Target, a PF01934 family protein from Leptospira: MQRDFGAYLQDIVDSINEIEKFTAGINSKSIFLNNIEKKRAVERDIEIIGEAVKKLPDSIRSLHPEIEWKKIAGIRDILAHGYFSIDDDIIWDIVKNRLASLKEACSDLLKHPDY

Starting design, a 94-residue minibinder: MEKEIENMTKEELVELVKENLENHPALAEWVKDLGDNEQELIYRAARQYLKQRGFSEEDLKELKEAYEKYKNLPEEEVAEKMLKALRKIIRRRQ

Predicted structure:
């Protein structure tokens, strides 16, 4: 149980690091969305993040209430089903606005593994 | 099975959007955070329908231009305009 949480937290951090590498230097939503290979890779990483967040107990999530854990946990379902093509806008919002704080929270939690 | 959007009434298209928001709270929160509304989701449903069927970027741009013209109307009227534009685009390909 405790070892599994550290693995999930590490999966989140690793996936964020990959997204940052894929999107380095891309500041245009149109340029990002038109690079299909990078977009697909980022989608896979976001799905990994969403699944890993689902595995974290509320006791861990409550230590960082500034993070919208339930929204992130629900993201895989949204991206897998492509509701109203809104997934492209959600992907871009995550890439530009959500990853830094999530990475910081997960890195902090990894420093305290005995929750 | 999902009813094809080109065969929906304007009322059915509005209800599709509302039902998805009701059934998926995470989606509703993301829509709110992105600053979108039901009119935008109605447009996106029509756009997704065309995109899934391989219509060109020019066809998708045509639908967007129609949406920009009518986006401030009530949702049922937006749905009516989107269905009309969508059907025109589909009929032209045939």
């Amino acid at each position: 149980m405790q070892r599994d949480f550290g693995a999930y937290l590490q999966d989140i951090v690793d996936s964020i690091n990959e997204i940052e590498k894929f999107t380095a230097g891309i500041n245009s939503k149109s340029i990002f969305l038109n690079n299909i290979e990078k977009k697909r890779a980022v989608e896979r990483d976001i799905e990994i993040i969403g699944e890993a967040v689902k595995k974290l107990p509320d006791s861990i999530r409550s230590l960082h209430p500034e993070i919208e854990w339930k929204k992130i946990a629900g993201i895989r379902d949204i991206l897998a089903h492509g509701y109203f093509s809104i997934d492209d806008d959600i992907i871009w919002d995550i890439v530009k606005n959500r990853l830094a704080s999530l990475k910081e929270a997960c890195s902090d939690l990894l420093k305290h593994p005995d929750y | 099975m999902e009813k094809e959007i080109e065969n929906m009434t304007k009322e059915e298209l509005v209800e599709l959007v509302k039902e998805n928001l009701e059934n998926h709270p995470a989606l509703a929160e993301w829509v709110k955070d992105l600053g979108d509304n039901e009119q935008e989701l109605i447009y996106r449903a029509a756009r997704q329908y065309l995109k899934q069927r391989g219509f060109s970027e020019e066809d998708l741009k045509e639908l967007k231009e129609a949406y920009e013209k009518y986006k401030n109307l009530p949702e049922e009227e937006v749905a009516e305009k989107m269905l009309k534009a969508l059907r025109k685009i589909i009929r032209r390909r045939q």

The target site combines helical hydrophobic residues (I75, I78, I86, I90, I94) with a loop carrying Y83, F84 and S85. Its charged residues include E68, K71, D89, D93 and R98. Three binder helices face this surface. All structures and binding outcomes here are computed predictions, not measurements. Each candidate is built on the template, meaning the best design so far.

## Candidate 1

L16W/W30Q/L41E changes binder L16, which grazes target F84, L41, which rests against it, and W30, which lies among target K71, I75, I78, I90, D93, I94 and R98. This binder is predicted to engage the target far less tightly than the template does. No reliable pose emerges. Polar side chains probably suit these hydrophobic contacts poorly, though the effects cannot be separated.

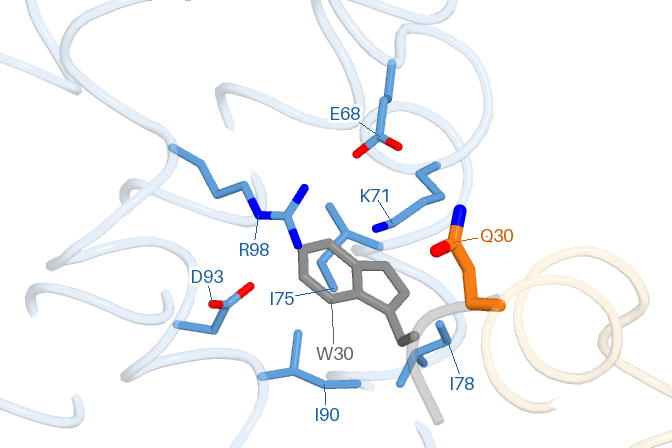
W30Q overlaid on the template's pose near target K71, I75, I78 and I90, with the old side chain gray, the new one orange and target residues blue. Throughout, dashed lines are the polar contacts of just the one model drawn; only those that persist from model to model count as bonds in the text.

## Candidate 2

In L34F/L41I/R44L, the original L34 touches target I86 and D93, L41 and R44 touch target F84, and R44 forms a salt bridge with target D89. The set is likely detrimental to binding. The complex cannot be modelled with confidence, but leucine cannot keep the salt bridge, which may contribute.

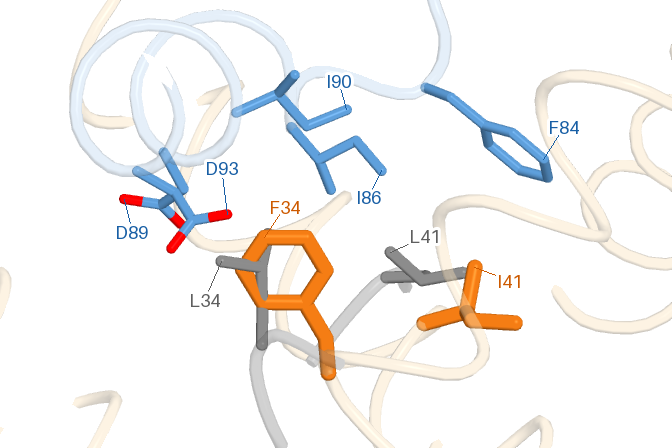
L34F and L41I near target F84, I86 and D93.

## Candidate 3

W30S/R44I/R47Y replaces the tryptophan among the target's isoleucines, the arginine paired with target D89, and R47, which has no lasting contact. Predicted binding is far weaker. The binder's placement is uncertain; losing both a broad ring and a charge pair is a plausible cause.

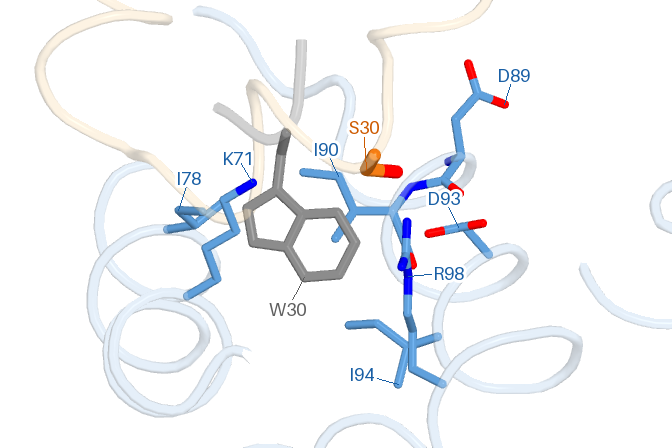
W30S near target K71, I78, I90 and I94.

## Candidate 4

L16F/A26R/A45L enlarges A26, which sits against target G74, and L16 and A45, which respectively brush and contact target F84. This binder is expected to hold the target less tightly than the template does. No dependable pose is available, but the alanines may occupy spaces too tight for these replacements.

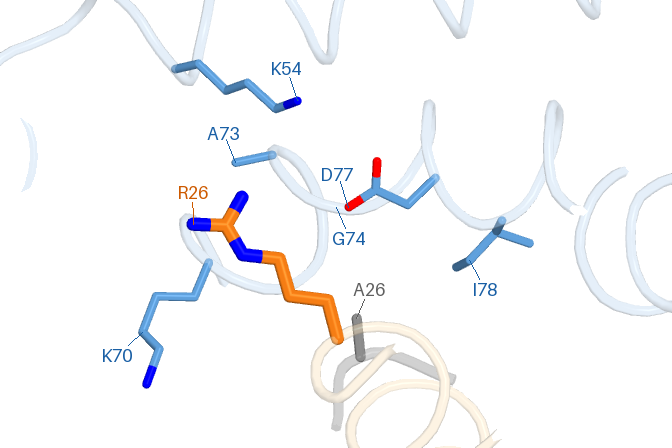
A26R near target K70, G74, D77 and I78.

## Candidate 5

D36M replaces a binder loop aspartate lying close to the similarly negative target D89. The substitution is likely highly beneficial for binding, and this candidate becomes the template. M36 lies against target I86 and D89. Binder R44 gains a hydrogen bond to the target S85 backbone, while L34 loses contact with target I86. Relief of charge repulsion probably explains the gain, perhaps helped by the new packing.

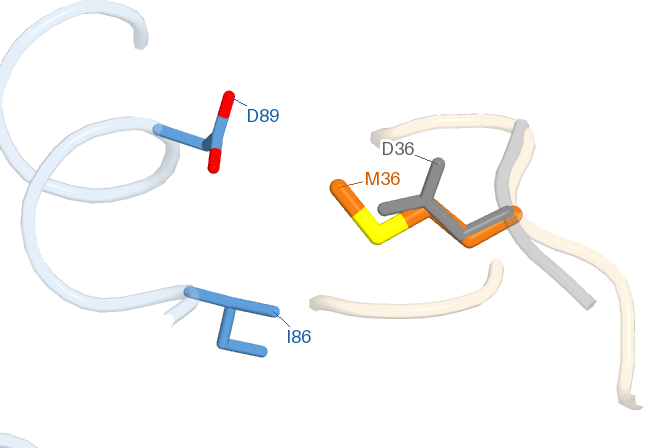
D36M beside target I86 and D89.

## Candidate 6

V31A/R44Q changes V31, which skims target I86, and R44, which contacts target F84 and I86, bonds to the S85 backbone and pairs with D89. Computed binding is weaker. A31 makes no stable contact, and Q44 keeps target F84 and S85 but lacks the salt bridge. Target Y83 trades binder H24 and L27 for L16 and Q48. The missing charge is a reasonable suspect, though V31A may contribute.

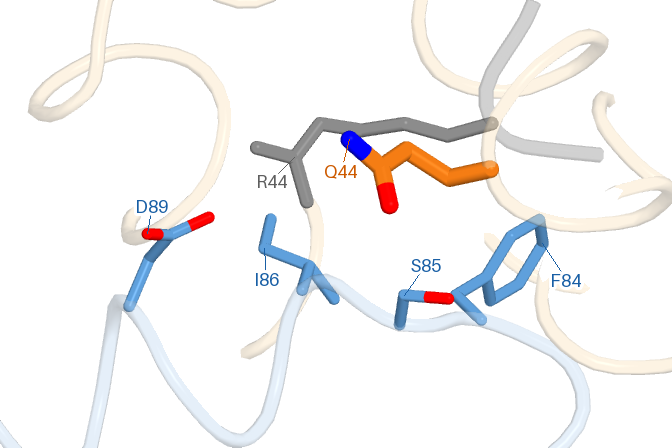
R44Q beside target F84, S85, I86 and D89.

## Candidate 7

L27F/D33E alters L27, nestled among target I78, Y83, F84 and I86, and D33, which pairs with target K71 and R98. The modelled binder engages the target far less tightly than the template does. E33 keeps the salt bridges, but F27 and binder H24 both lose target Y83, and Q48 loses its bond to the target F84 backbone. The bulkier ring may disturb the fit against this loop, although neither substitution is isolated.

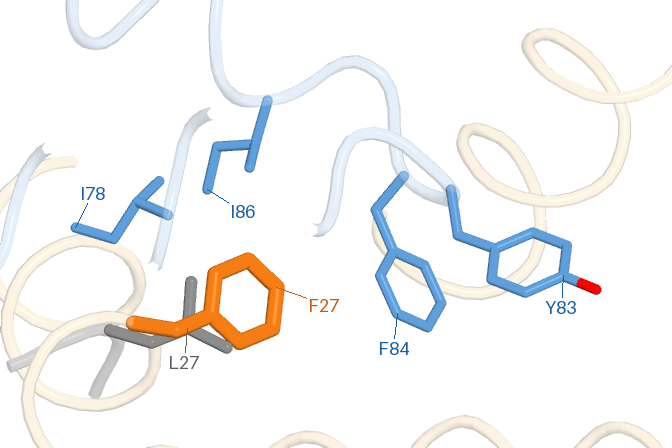
L27F among target I78, Y83, F84 and I86.

## Candidate 8

V17M/M36V exchanges V17, against target F84, and M36, against target I86 and D89. The pair is likely neutral for binding, so the template stays. M17 still meets F84. V36 only grazes I86, which now contacts binder V31 and L34 in place of L27 and R44. This suggests that removing the charge at position 36 matters more than methionine's particular shape.

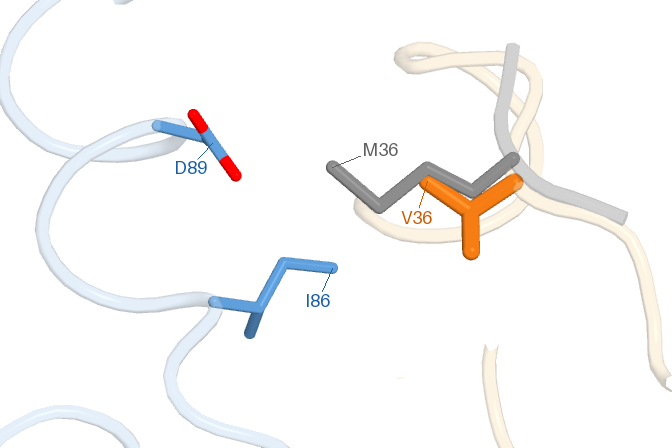
M36V beside target I86 and D89.

## Candidate 9

L27P/R44N/Q48M changes L27, beside the target's aromatic loop residues, R44, partner of target D89, and Q48, which bonds to the target backbone at G82 and F84. Predicted binding is much weaker. No trustworthy pose results. Proline may distort binder helix 2, compounding the loss of arginine's charge.

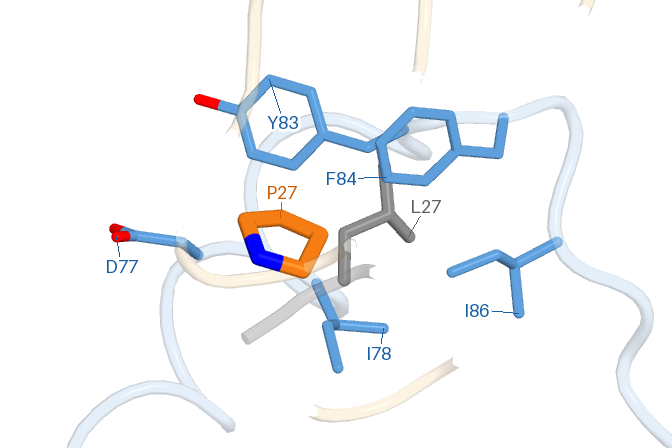
L27P near target I78, Y83, F84 and I86.

## Candidate 10

L21S/V31N/D33P replaces L21 and V31, in light contact with target F84 and I86 respectively, and D33, paired with target K71 and R98. This binder is predicted to engage far less tightly than the template. Its position is unresolved, but proline removes the charge and may break helix 2, while the polar replacements could loosen the binder's own packing.

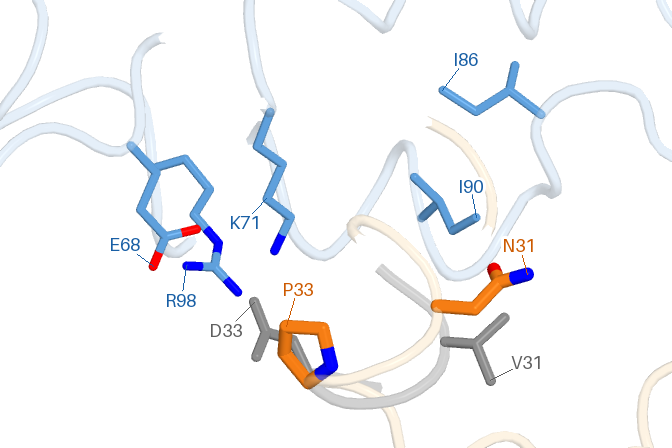
D33P and V31N near target K71, I86 and R98.

## Candidate 11

W30R changes only the tryptophan, which in this template touches target K71, I75, I90, D93, I94 and R98 and bonds to the K71 backbone. The substitution is likely very detrimental to binding. R30 retains only the K71 and I90 interactions, and binder D33 loses its salt bridge to target R98. Arginine apparently cannot fill the space as the broad ring does, and its charge may be unwelcome near K71 and R98.

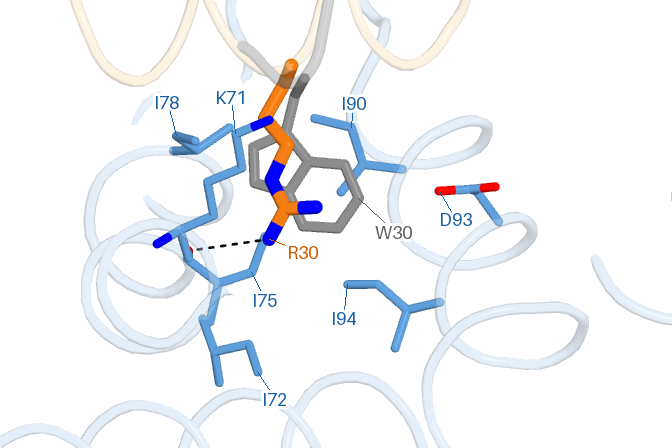
W30R among target K71, I75, I90 and I94.

## Candidate 12

A26G/M36F alters A26, now only brushing target K70, K71, G74 and I78, and M36, resting on target I86 and D89. Computed binding is about the same, and the template is kept. G26 skims I78, while F36 preserves methionine's contacts. Position 36 seems to accept nonpolar side chains of varied shape.

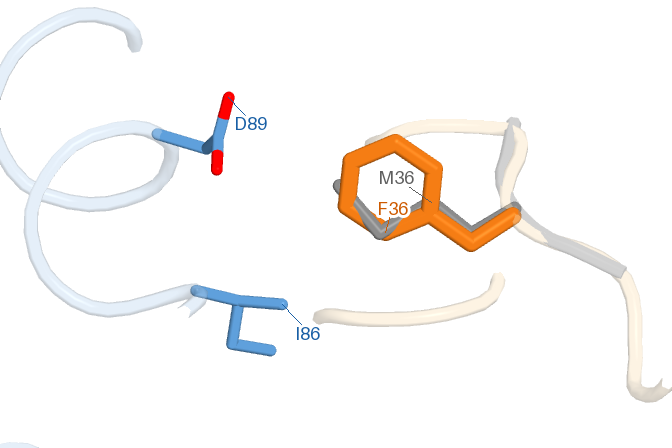
M36F beside target I86 and D89.

## Candidate 13

V31T/R44K makes conservative changes to V31, at the edge of target I86, and R44, which spans target F84, S85, I86 and D89. This binder is expected to engage less tightly than the template. T31 still grazes I86, and K44 keeps the packing and salt bridge but not the S85 backbone bond. Arginine's hydrogen bonding may matter beyond its charge, or position 31 may disfavor a polar group.

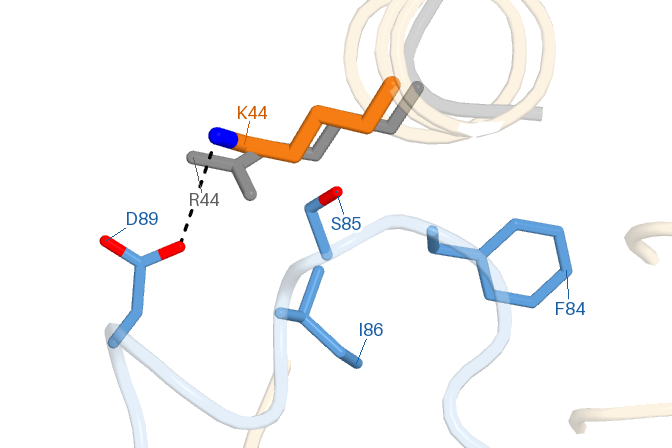
R44K beside target F84, S85, I86 and D89.

## Candidate 14

Q48T shortens the glutamine that bonds to the target backbone at G82 and F84. The substitution is likely neutral for binding and is not carried forward. T48 bonds instead to target S85, including its backbone. Either the new bonds compensate or the old ones contribute little.

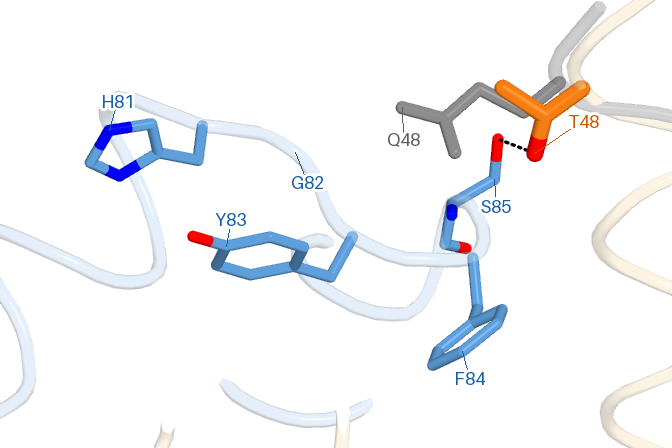
Q48T beside target G82, F84 and S85.

## Candidate 15

N20V/E29D/R47L changes N20, against target F84, E29, against target K71, and R47, which lacks a steady partner. Predicted binding is stronger, and all three substitutions enter the template. V20 meets target Y83 as well as F84, D29 keeps K71, and L47 brushes S85. Binder L21 gains contact with target F84, L34 regains I86, and R44 trades its I86 contact for a bond to the F84 backbone. Better nonpolar cover of the aromatic rings is a plausible reason, though no single substitution can be credited.

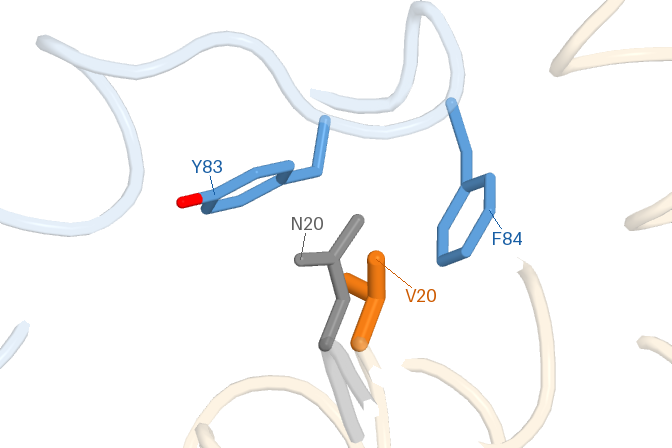
N20V beside target Y83 and F84.

## Candidate 16

L16Y/Q48G replaces L16, now without stable target contact, and Q48, which touches target Y83 and bonds to the G82 and F84 backbone. The modelled binder engages more tightly than the template and takes its place. Y16 and G48 only graze target Y83 and S85 respectively. Binder K51 gains a hydrogen bond to S85, while H24 loses its bond to Y83. These contacts do not clearly explain the gain.

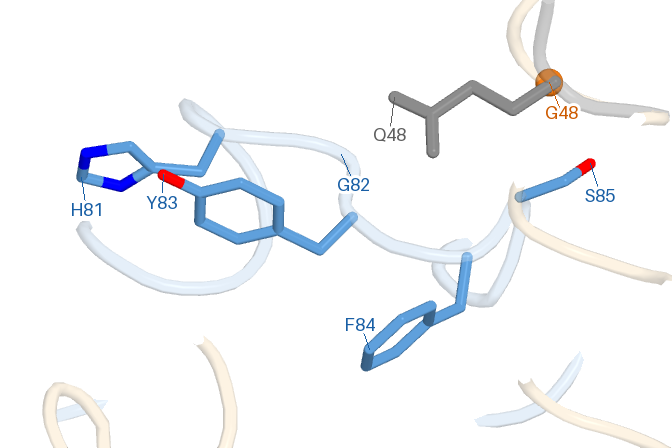
Q48G beside target G82, Y83, F84 and S85.

## Candidate 17

L27I/W30M alters L27, against target I78, Y83, F84 and I86, and W30, among target K71, I75, I90, D93, I94 and R98. The pair is likely strongly detrimental to binding. I27 loses I86, and M30 reaches only I90. Binder D29 and L34 also lose target K71 and I86 respectively, although H24 and A26 gain contacts. Hydrophobicity without the original shapes appears insufficient.

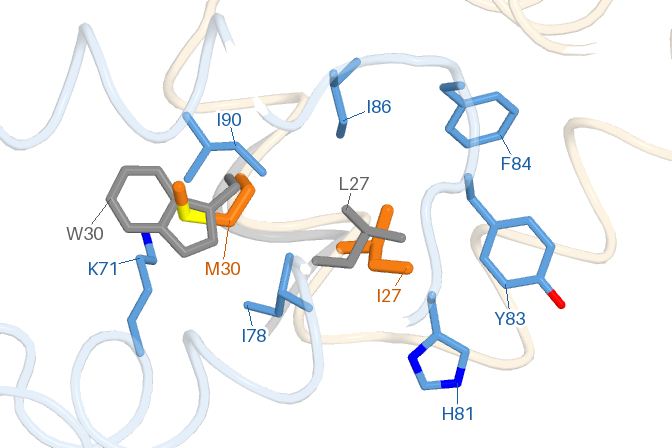
W30M and L27I near target I78, Y83, F84 and I90.

## Candidate 18

A26V/V31A/R44Q changes A26, skimming target K71 and I78, V31, skimming target I86, and R44, which bonds to the target's loop backbone and pairs with D89. Computed binding is far weaker. V26 now presses against K71 and I78, and A31 still grazes I86. Q44 touches I86 and bonds to S85 through its own backbone, but loses F84 and D89. As in candidate 6, arginine's loss may be costly, and crowding at position 26 could add to it.

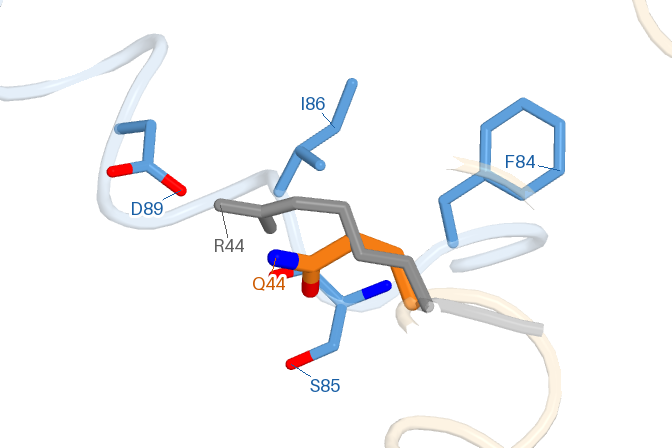
R44Q near target F84, S85, I86 and D89.

## Candidate 19

L34A trims a leucine lying across target I86, D89 and D93. This binder is predicted to engage less tightly than the template. A34 makes no lasting contact, and binder M36 loses target D89. New interactions of binder W30 with the target K71 backbone and L47 with target S85 apparently do not make up for leucine's reach.

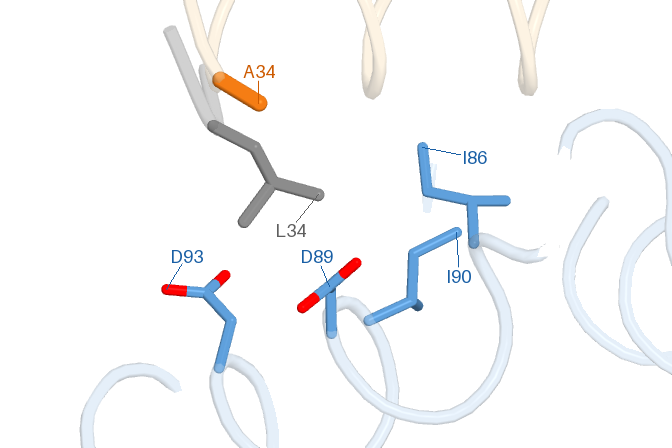
L34A near target I86, D89 and D93.

## Overall best design

Candidate 16 is the best design, with predicted binding far stronger than the start's. It carries L16Y/N20V/E29D/D36M/R47L/Q48G.

Final sequence: MEKEIENMTKEELVEYVKEVLENHPALADWVKDLGMNEQELIYRAALGYLKQRGFSEEDLKELKEAYEKYKNLPEEEVAEKMLKALRKIIRRRQ

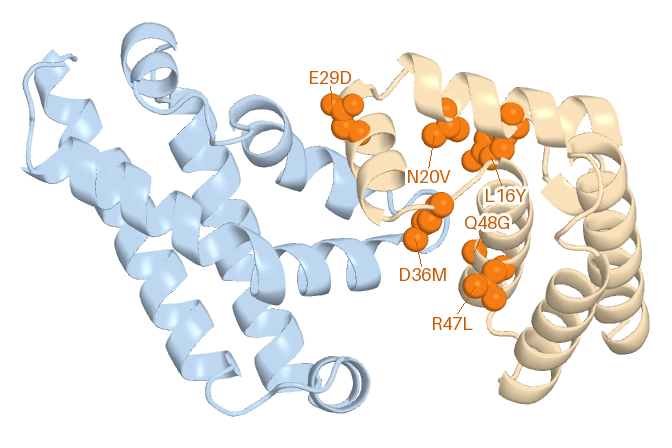
The whole final complex, with the target pale blue, the binder pale orange and side chains that differ from the start as orange spheres.

## What the target wants

On binder helix 2, the predictions favor tryptophan at 30 against target I75, I90 and I94, and leucine at 34 reaching target I86 and D93. Single substitutions support both. Combined substitutions also point to leucine at 27, aspartate at 33 facing target K71 and R98, and, on helix 3, arginine at 44 linking the target's loop backbone to D89.

Binder position 36 is best nonpolar, with methionine, valine and phenylalanine appearing comparable. Target Y83 and F84 seem to prefer a nonpolar surround, supplied by binder V17, V20, L21, L27, L41 and A45. Glutamine's hydrogen bonds at binder position 48 appear dispensable.

The predictions argue against an acid at 36 beside target D89, giving up the ring at 30, or trimming 34 to alanine. With less certainty, they also disfavor proline in helix 2, extra bulk at 26 or 27, and replacing binder V31 or R44.